Researcher: The target is a bacterial cyclophilin TM1367-like domain-containing protein: MRKIVIRAGGVSIRAKLLDTPTAERIWAALPIEAAARTWGEEVYFDAPVSSAAEPDARVVVKPGDIAFWPDGDAIAIGFGPTPLSRTRGEIRLAGPSNVWAKALDDVRQLKCVHPGVAISIQEDG

The starting nanobody, numbered sequentially along its chain, is: QLQLVESGGGLVQAGGSMRLSCAASRNIDLVLMGWHRQAPGKQRELVAKIFLGYPSYADSVKGRFTISRDNTKNTVYLQMNSLKVEDTAVYYCAAFDTEESKKYWGQGTQVTVSS

A model of the two together, with the target as the first chain:
Amino acid sequence: MRKIVIRAGGVSIRAKLLDTPTAERIWAALPIEAAARTWGEEVYFDAPVSSAAEPDARVVVKPGDIAFWPDGDAIAIGFGPTPLSRTRGEIRLAGPSNVWAKALDDVRQLKCVHPGVAISIQEDG
Amino acid sequence: QLQLVESGGGLVQAGGSMRLSCAASRNIDLVLMGWHRQAPGKQRELVAKIFLGYPSYADSVKGRFTISRDNTKNTVYLQMNSLKVEDTAVYYCAAFDTEESKKYWGQGTQVTVSS
Repeated sequence: MRKIVIRAGGVSIRAKLLDTPTAERIWAALPIEAAARTWGEEVYFDAPVSSAAEPDARVVVKPGDIAFWPDGDAIAIGFGPTPLSRTRGEIRLAGPSNVWAKALDDVRQLKCVHPGVAISIQEDG
Repeated sequence: QLQLVESGGGLVQAGGSMRLSCAASRNIDLVLMGWHRQAPGKQRELVAKIFLGYPSYADSVKGRFTISRDNTKNTVYLQMNSLKVEDTAVYYCAAFDTEESKKYWGQGTQVTVSS
């Protein structure tokens, strides 16, 4: 089971990779460095990969889902409502996205992350 | 339905500058806007994109090209400086409307950089 750590400023989120084509491409591109962007209760950032939308791509995700947005070539981590959310409990991403990893830590810690904060993704152990 | 119209292309000497415009037929606040290009015999490639005021660039154009937007005119621009012969291509405006989950393309504008 492959694990990663995502660092955003003082926040660290460990995650386990799913067995998907998107996960394989992101794993092959590690380590990744980027700058945080925010959109409501979502942190997203550019990823140095491209991947087609997978058959189970979805716009609405659950807390702990770590997604890749093919149309924007970006990794997205939602932890609450975004400007597209239809209810307070809904995490709605910018478009159909491939969930490629599951967080092992509480992603609501990302609430303190501001635009421009350095992001890194590295293998975990 | 979102319509995109590019303008500003043409002939320019290497080292010169050119500004492309892409006018959208409606509000683009929640639209991922971008510029792609296709050189003869090559695949279409992303040049620059902008969503929520966050620009991103292909490595080949970083430091030379700047994407920007004017929300009052529903228009996205590509400022191209220090142009190279390798930048010769048809440049296409692209949009991904996040509310519709739908892509739109312009008809393209030719940029030719001469040595």

Modeller: All structures and outcomes here are model predictions, so experiments might show something different.

Researcher: In the first trial, is Y54M+F96R worse at binding than the starting design?

Modeller: Yes, it is predicted to be worse. The binder's Tyr54, in CDR2, lies against target Arg37 and Tyr44 and hydrogen-bonds to the Thr38 backbone. Its Phe96, in CDR3, meets target Trp69, Asp71 and Gly95. Losing both rings plausibly costs packing, but the variant has no reliable pose, and neither edit can be blamed alone.

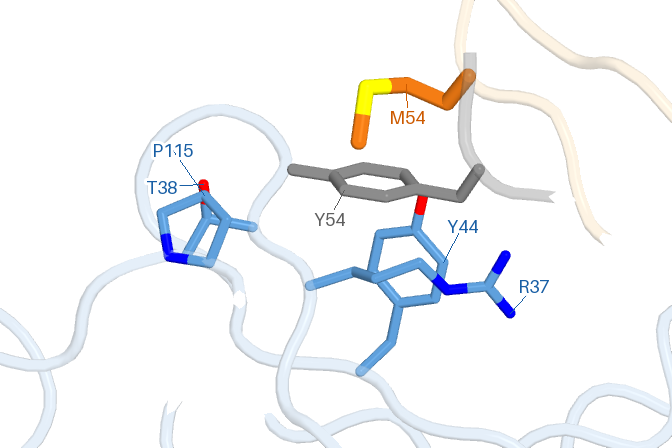
Y54M near target Arg37, Thr38 and Tyr44, with the old side chain gray, the new one orange and target residues blue. These views use one predicted model apiece and draw its polar contacts as dashes; the text goes by what most predictions agree on, which may be fewer bonds.

Researcher: Is T98L a gain-of-affinity substitution?

Modeller: No, it reduces predicted affinity, so the starting design stays. The binder's Thr98, in CDR3, rests on target Ala94. Leucine is bulkier and lacks the hydroxyl, but the variant's placement is too uncertain to show what matters.

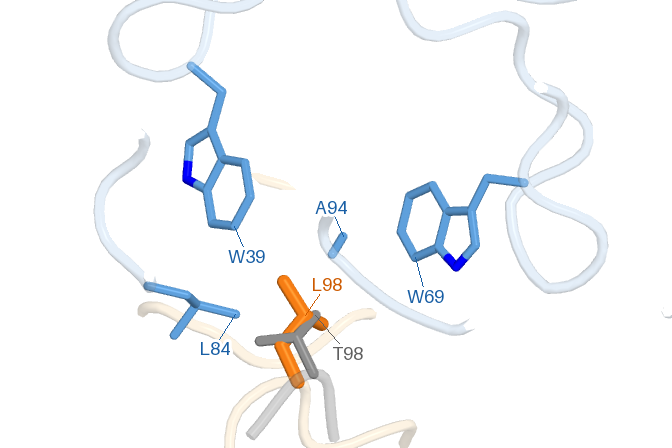
T98L beside target Trp39, Leu84 and Ala94.

Researcher: Does binding survive I28A+Y54F+F96Y intact?

Modeller: Yes, and it is predicted to improve, making this the incumbent. Binder position 28 has no steady contact before or after. Phe54 keeps target Arg37 and gains Pro115, giving up Tyr44 and the Thr38 bond. Tyr96 keeps target Trp69 and Asp71 and exchanges Gly95 for Ala94. The binder's Lys103 also trades its salt bridge with target Asp71 for a hydrogen bond to that residue's backbone. No single edit can take the credit.

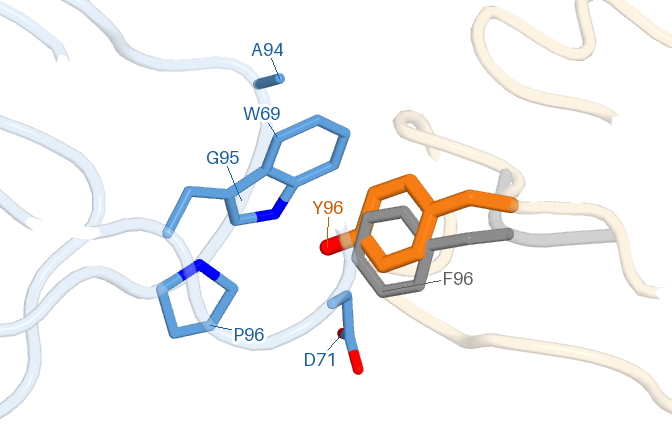
F96Y among target Trp69, Asp71, Ala94 and Gly95.

Researcher: Is F51L+F54G worse at binding than the incumbent?

Modeller: Yes, far worse in the prediction, with no dependable pose. The binder's Phe51 sits against target Tyr44 and Trp69, and its Phe54 against Arg37 and Pro115. Both CDR2 rings go, and glycine may also loosen the loop, but these effects cannot be separated.

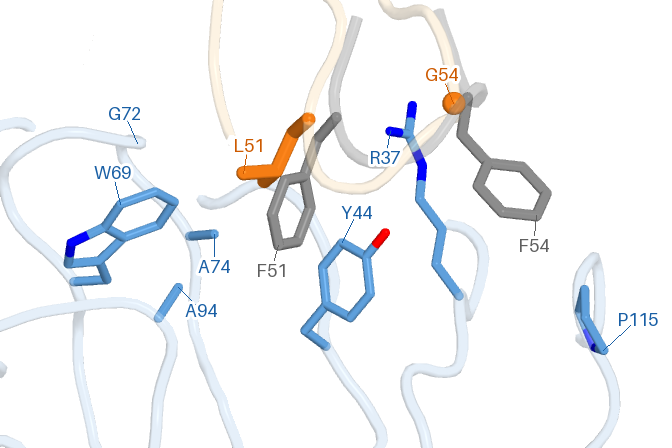
F51L+F54G with target Arg37, Tyr44, Trp69 and Pro115.

Researcher: Does V31F+F51V+K103H raise affinity?

Modeller: No, computed affinity falls sharply. The binder's Val31, in CDR1, only grazes target Trp39 and Trp69. Phenylalanine might crowd that spot, while Val51 might fall short of target Tyr44 and His103 of target Asp71. Without a trustworthy pose, these remain guesses.

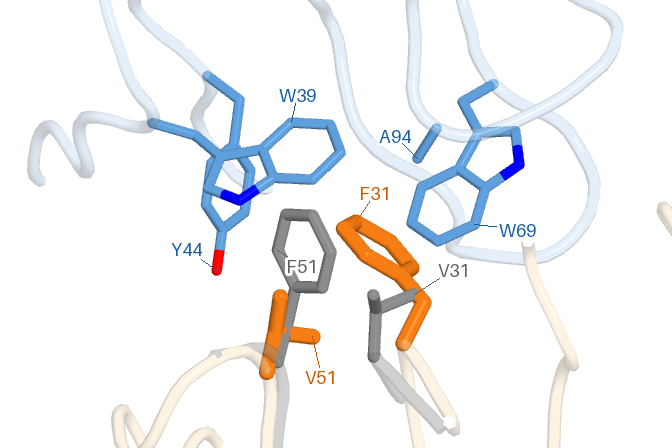
F51V and V31F, laid onto the earlier design's pose, near target Trp39, Tyr44 and Trp69.

Researcher: Does binding survive P55G intact?

Modeller: No, modelled binding weakens greatly, and the pose becomes uncertain. The binder's Pro55 hardly reaches target Arg37, so contacts don't explain this. Proline restricts the backbone whereas glycine frees it, which suggests a role in shaping CDR2.

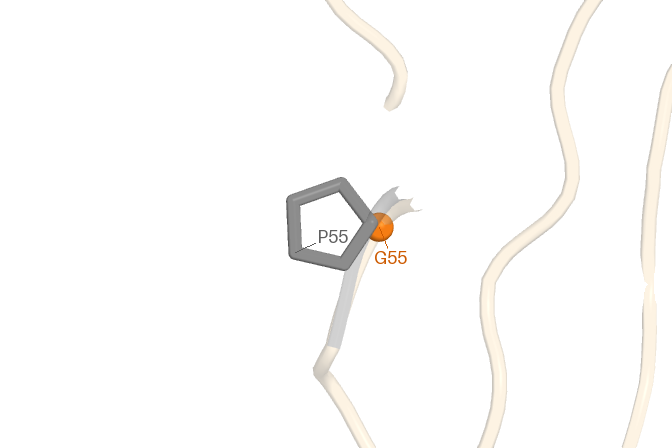
P55G, with no target residue close enough to draw.

Researcher: Is the S101M variant worse at binding than the incumbent?

Modeller: No, it is predicted to be better, and it is carried forward. The binder's Ser101 merely brushes target Pro96, whereas Met101 lies against Val59 and Gly95. A long, flexible, nonpolar side chain seems to reach a patch that serine cannot, though binder Thr98 loses contact with target Leu84 and Ala94.

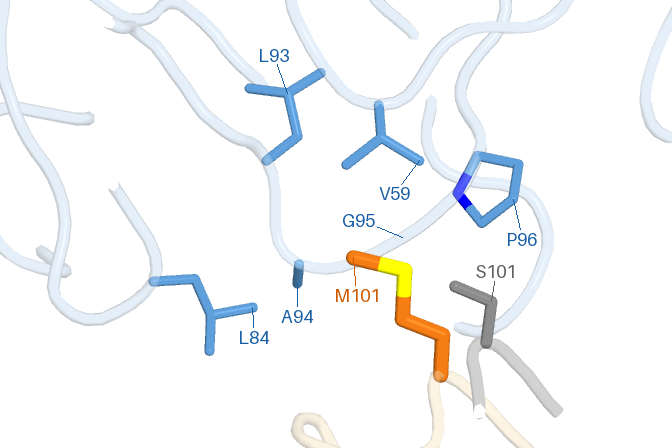
S101M beside target Val59, Gly95 and Pro96.

Researcher: Does F51D+L52N+Y96F bring a gain in affinity?

Modeller: No, predicted affinity drops steeply, and no clear pose emerges. In the incumbent, binder Phe51 and Leu52 together cover target Arg37, Trp39, Tyr44 and Trp69, a largely aromatic surface where polar replacements are probably costly to bury. Binder Tyr96 also now hydrogen-bonds to the target's Ala94 backbone, so any of the edits could contribute.

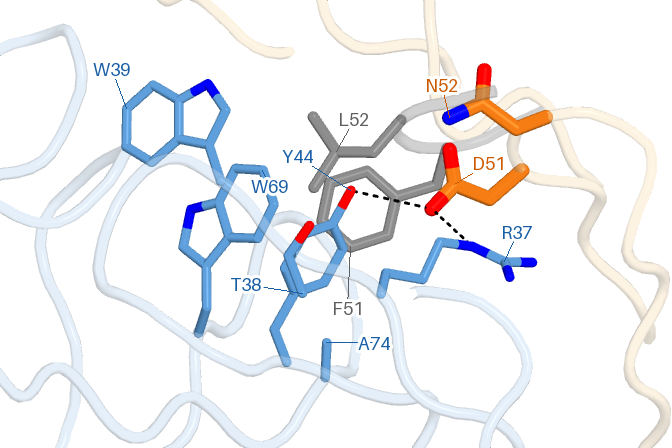
F51D+L52N among target Arg37, Trp39, Tyr44 and Trp69.

Researcher: Does binding survive L52V+S56H intact?

Modeller: No, it is expected to weaken greatly. Binder Leu52 spans target Arg37, Trp39 and Tyr44, but the shorter valine retains only Trp39, and binder Phe51 loses Arg37 too. His56 preserves serine's hydrogen bond to target Asp46. Lost packing is a plausible cause, although histidine's bulk cannot be excluded.

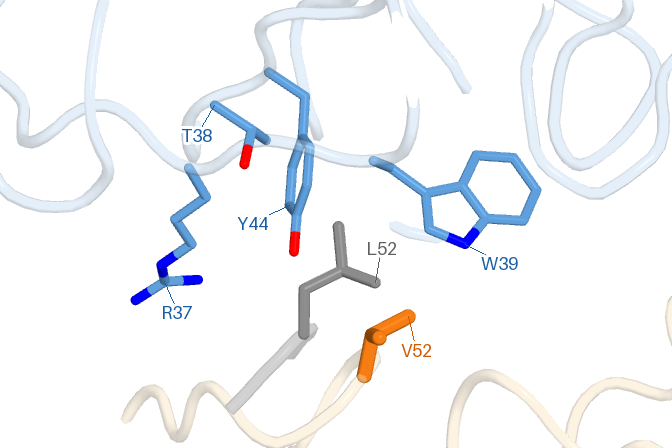
L52V near target Arg37, Trp39 and Tyr44.

Researcher: Is Y96V worse at binding than the incumbent?

Modeller: Yes, far worse as modelled. The binder's Tyr96 nestles against target Trp69, Asp71 and Ala94, besides bonding to that alanine's backbone. The variant has no convincing pose, perhaps because valine offers neither the reach nor the hydroxyl.

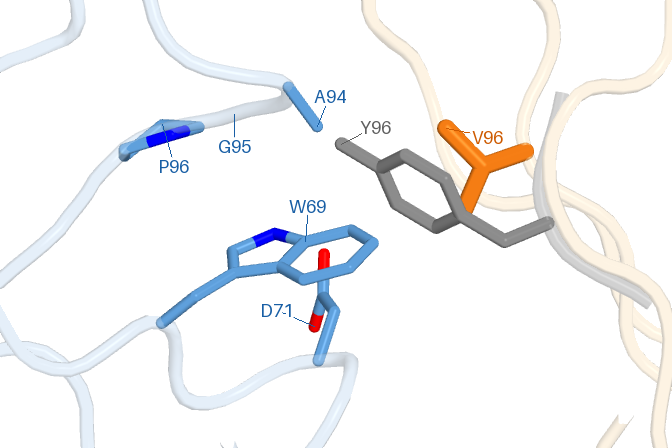
Y96V beside target Trp69, Asp71 and Ala94.

Researcher: Is Y96F alone a gain-of-affinity substitution?

Modeller: No, it greatly reduces predicted affinity. The ring still meets target Trp69 and Asp71, but exchanges Ala94 for Gly95 and loses the hydrogen bond. Binder Phe51 and Leu52 also let go of target Arg37. Since only the hydroxyl is removed, its bond probably helps seat the whole interface.

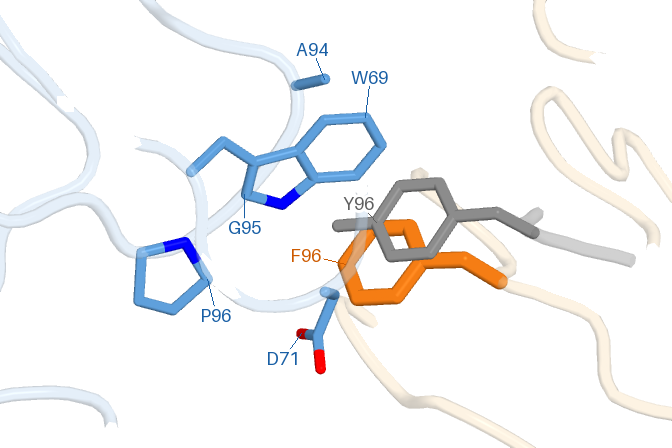
Y96F with target Trp69, Asp71, Ala94 and Gly95.

Researcher: Does binding survive Y96N intact?

Modeller: No, computed binding is much weaker, with no settled pose. Asparagine can donate a hydrogen bond, but is probably too short to reach target Ala94 while covering Trp69. Polarity alone appears insufficient.

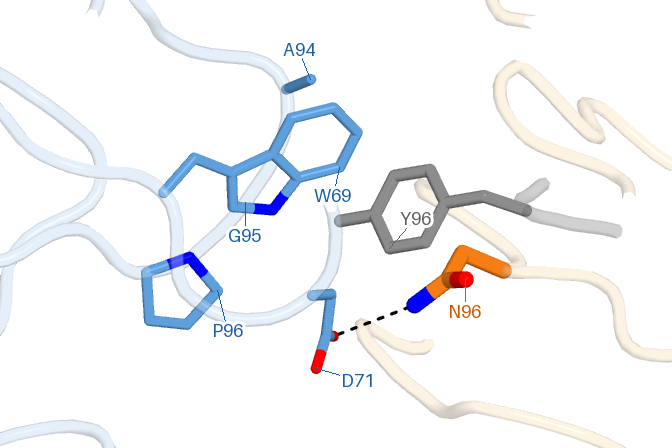
Y96N near target Trp69, Asp71 and Ala94.

Researcher: Is V31I worse at binding than the incumbent?

Modeller: No, it's better in the prediction and becomes the incumbent. Where binder Val31 skims target Trp39 and Trp69, isoleucine settles against Trp69. The binder's Leu32, Thr98 and Met101 also gain contact with target Trp69, Leu84 and Ala94, respectively. The extra carbon may fill a small gap.

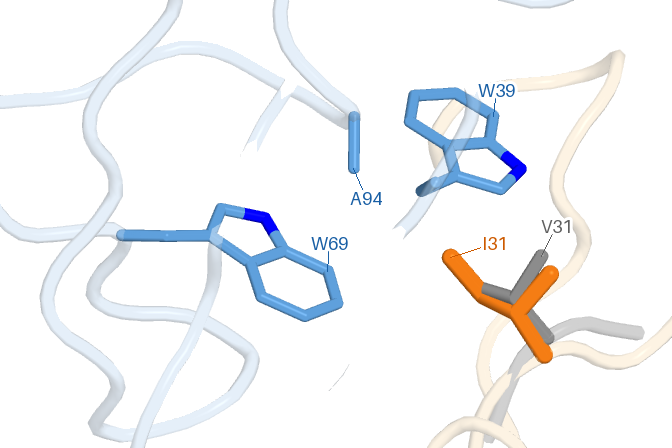
V31I beside target Trp39, Trp69 and Ala94.

Researcher: Does F51L+T98L raise affinity?

Modeller: Yes, predicted affinity improves, and both edits are kept. Binder Leu51 holds target Tyr44 and Trp69 as phenylalanine does, while Leu98 keeps target Trp39 and Leu84 and adds Ala94, a nonpolar setting that should suit it. Both edits appear in earlier losses, T98L alone and F51L with F54G. Their value therefore seems to depend on the surrounding residues, and this trial isolates neither.

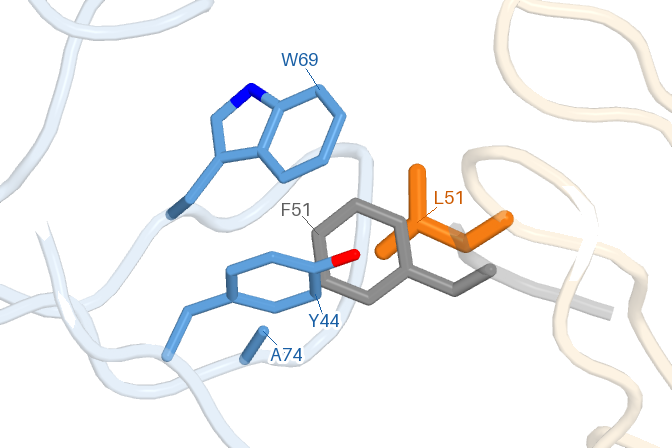
F51L near target Tyr44, Trp69 and Ala74.

Researcher: Does binding survive Y96F+L98T+M101S intact?

Modeller: No, restoring these starting CDR3 residues weakens modelled binding severely. Phe96 lacks the bond to target Ala94, and Thr98 retains only target Leu84. Ser101 scarcely reaches target Val59, Ala94, Gly95 and Pro96, all of which methionine covers. This fits the earlier single edits at 96 and 101, though each share is unknown.

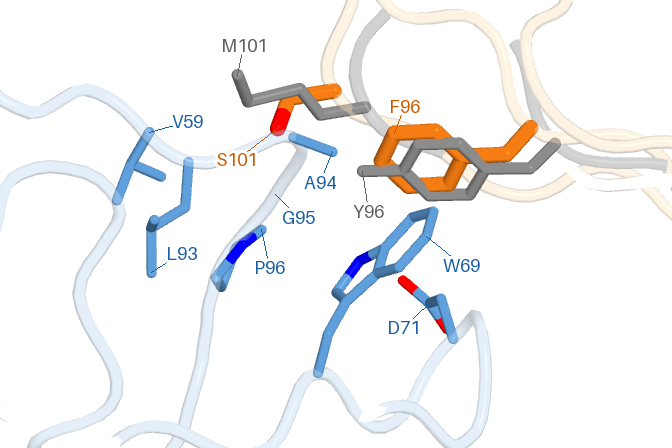
Y96F+M101S among target Val59, Trp69, Ala94 and Pro96.

Researcher: Is Y96V, made on the present incumbent, worse at binding?

Modeller: Yes, again far worse by prediction, and without a credible pose. The changes at binder positions 31, 51 and 98 apparently cannot replace tyrosine's packing and its bond to target Ala94.

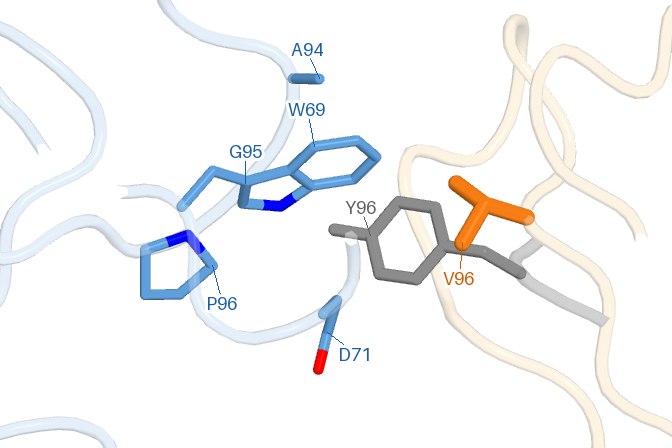
Y96V with target Trp69, Asp71 and Ala94.

Researcher: Is L98Y a gain-of-affinity substitution?

Modeller: No, expected affinity falls a long way. Binder Tyr98 keeps target Trp39 and Leu84 but loses Ala94. Meanwhile, binder Leu51 loses target Tyr44 and, along with Leu52, gains Arg37. The larger ring may shift the binder into a poorer fit.

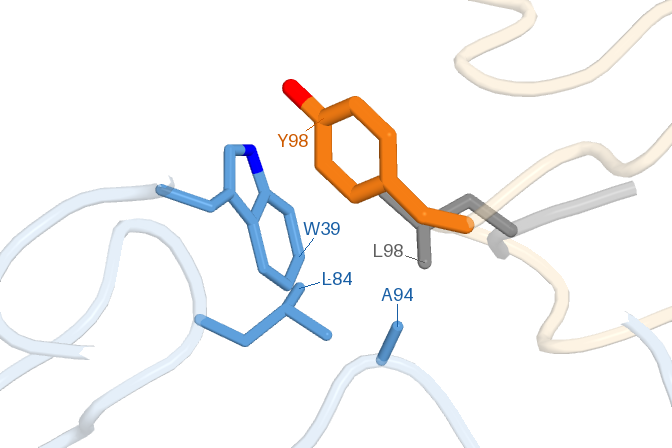
L98Y beside target Trp39, Leu84 and Ala94.

Researcher: Does binding survive L51Y intact?

Modeller: No, it is predicted to weaken greatly. Tyrosine touches target Tyr44 and Trp69 just as leucine does, and binder Leu32 regains Trp69, so the contacts don't explain the loss. Since earlier incumbents carry phenylalanine here, the hydroxyl may be poorly accommodated.

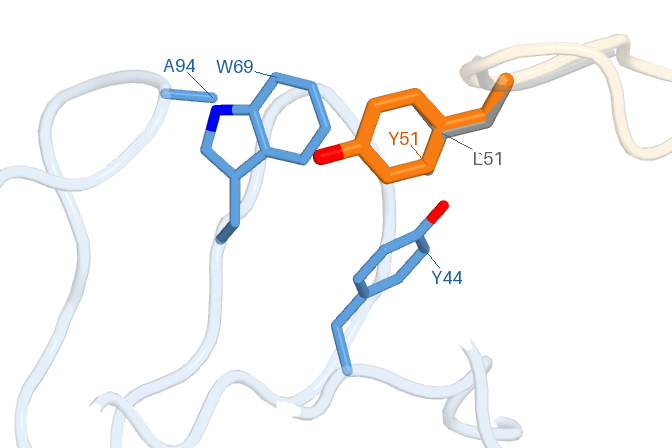
L51Y near target Tyr44, Trp69 and Ala94.

Researcher: Which design is best overall?

Modeller: The one carrying I28A+V31I+F51L+Y54F+F96Y+T98L+S101M, predicted to bind far better than the start, with a confidently modelled interface: QLQLVESGGGLVQAGGSMRLSCAASRNADLILMGWHRQAPGKQRELVAKILLGFPSYADSVKGRFTISRDNTKNTVYLQMNSLKVEDTAVYYCAAYDLEEMKKYWGQGTQVTVSS

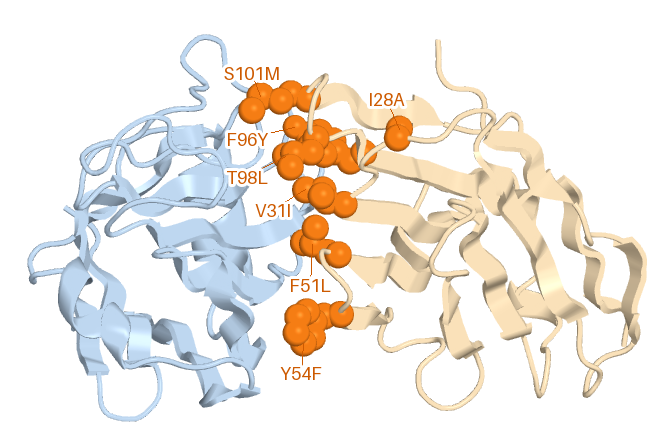
The final complex, with the target pale blue, the binder pale orange and side chains that differ from the start as orange spheres.

Researcher: What does this target want from a binder?

Modeller: The predictions favor tyrosine at binder position 96, with its ring against target Trp69 and a hydrogen bond to the Ala94 backbone. Around it they favor nonpolar side chains of fitting size: Leu51 and Leu52 across target Trp39, Tyr44 and Trp69; Leu98 on target Trp39, Leu84 and Ala94; Met101 on target Val59 and Ala94 through Pro96; and isoleucine at binder position 31.

Binder Phe54 rests on target Arg37, and polar contacts complete the interface. Binder Lys49 forms a salt bridge with target Asp46 and bonds to the Gly72 backbone, while binder Ser56 and Lys103 hydrogen-bond to Asp46 and the Asp71 backbone, respectively.

On the binder, the predictions disfavor phenylalanine, valine or asparagine at 96, glycine in place of Pro55, and tyrosine at 51 or 98. Short or polar residues at 51 and 52 also look unfavorable, though that evidence comes only from combined edits.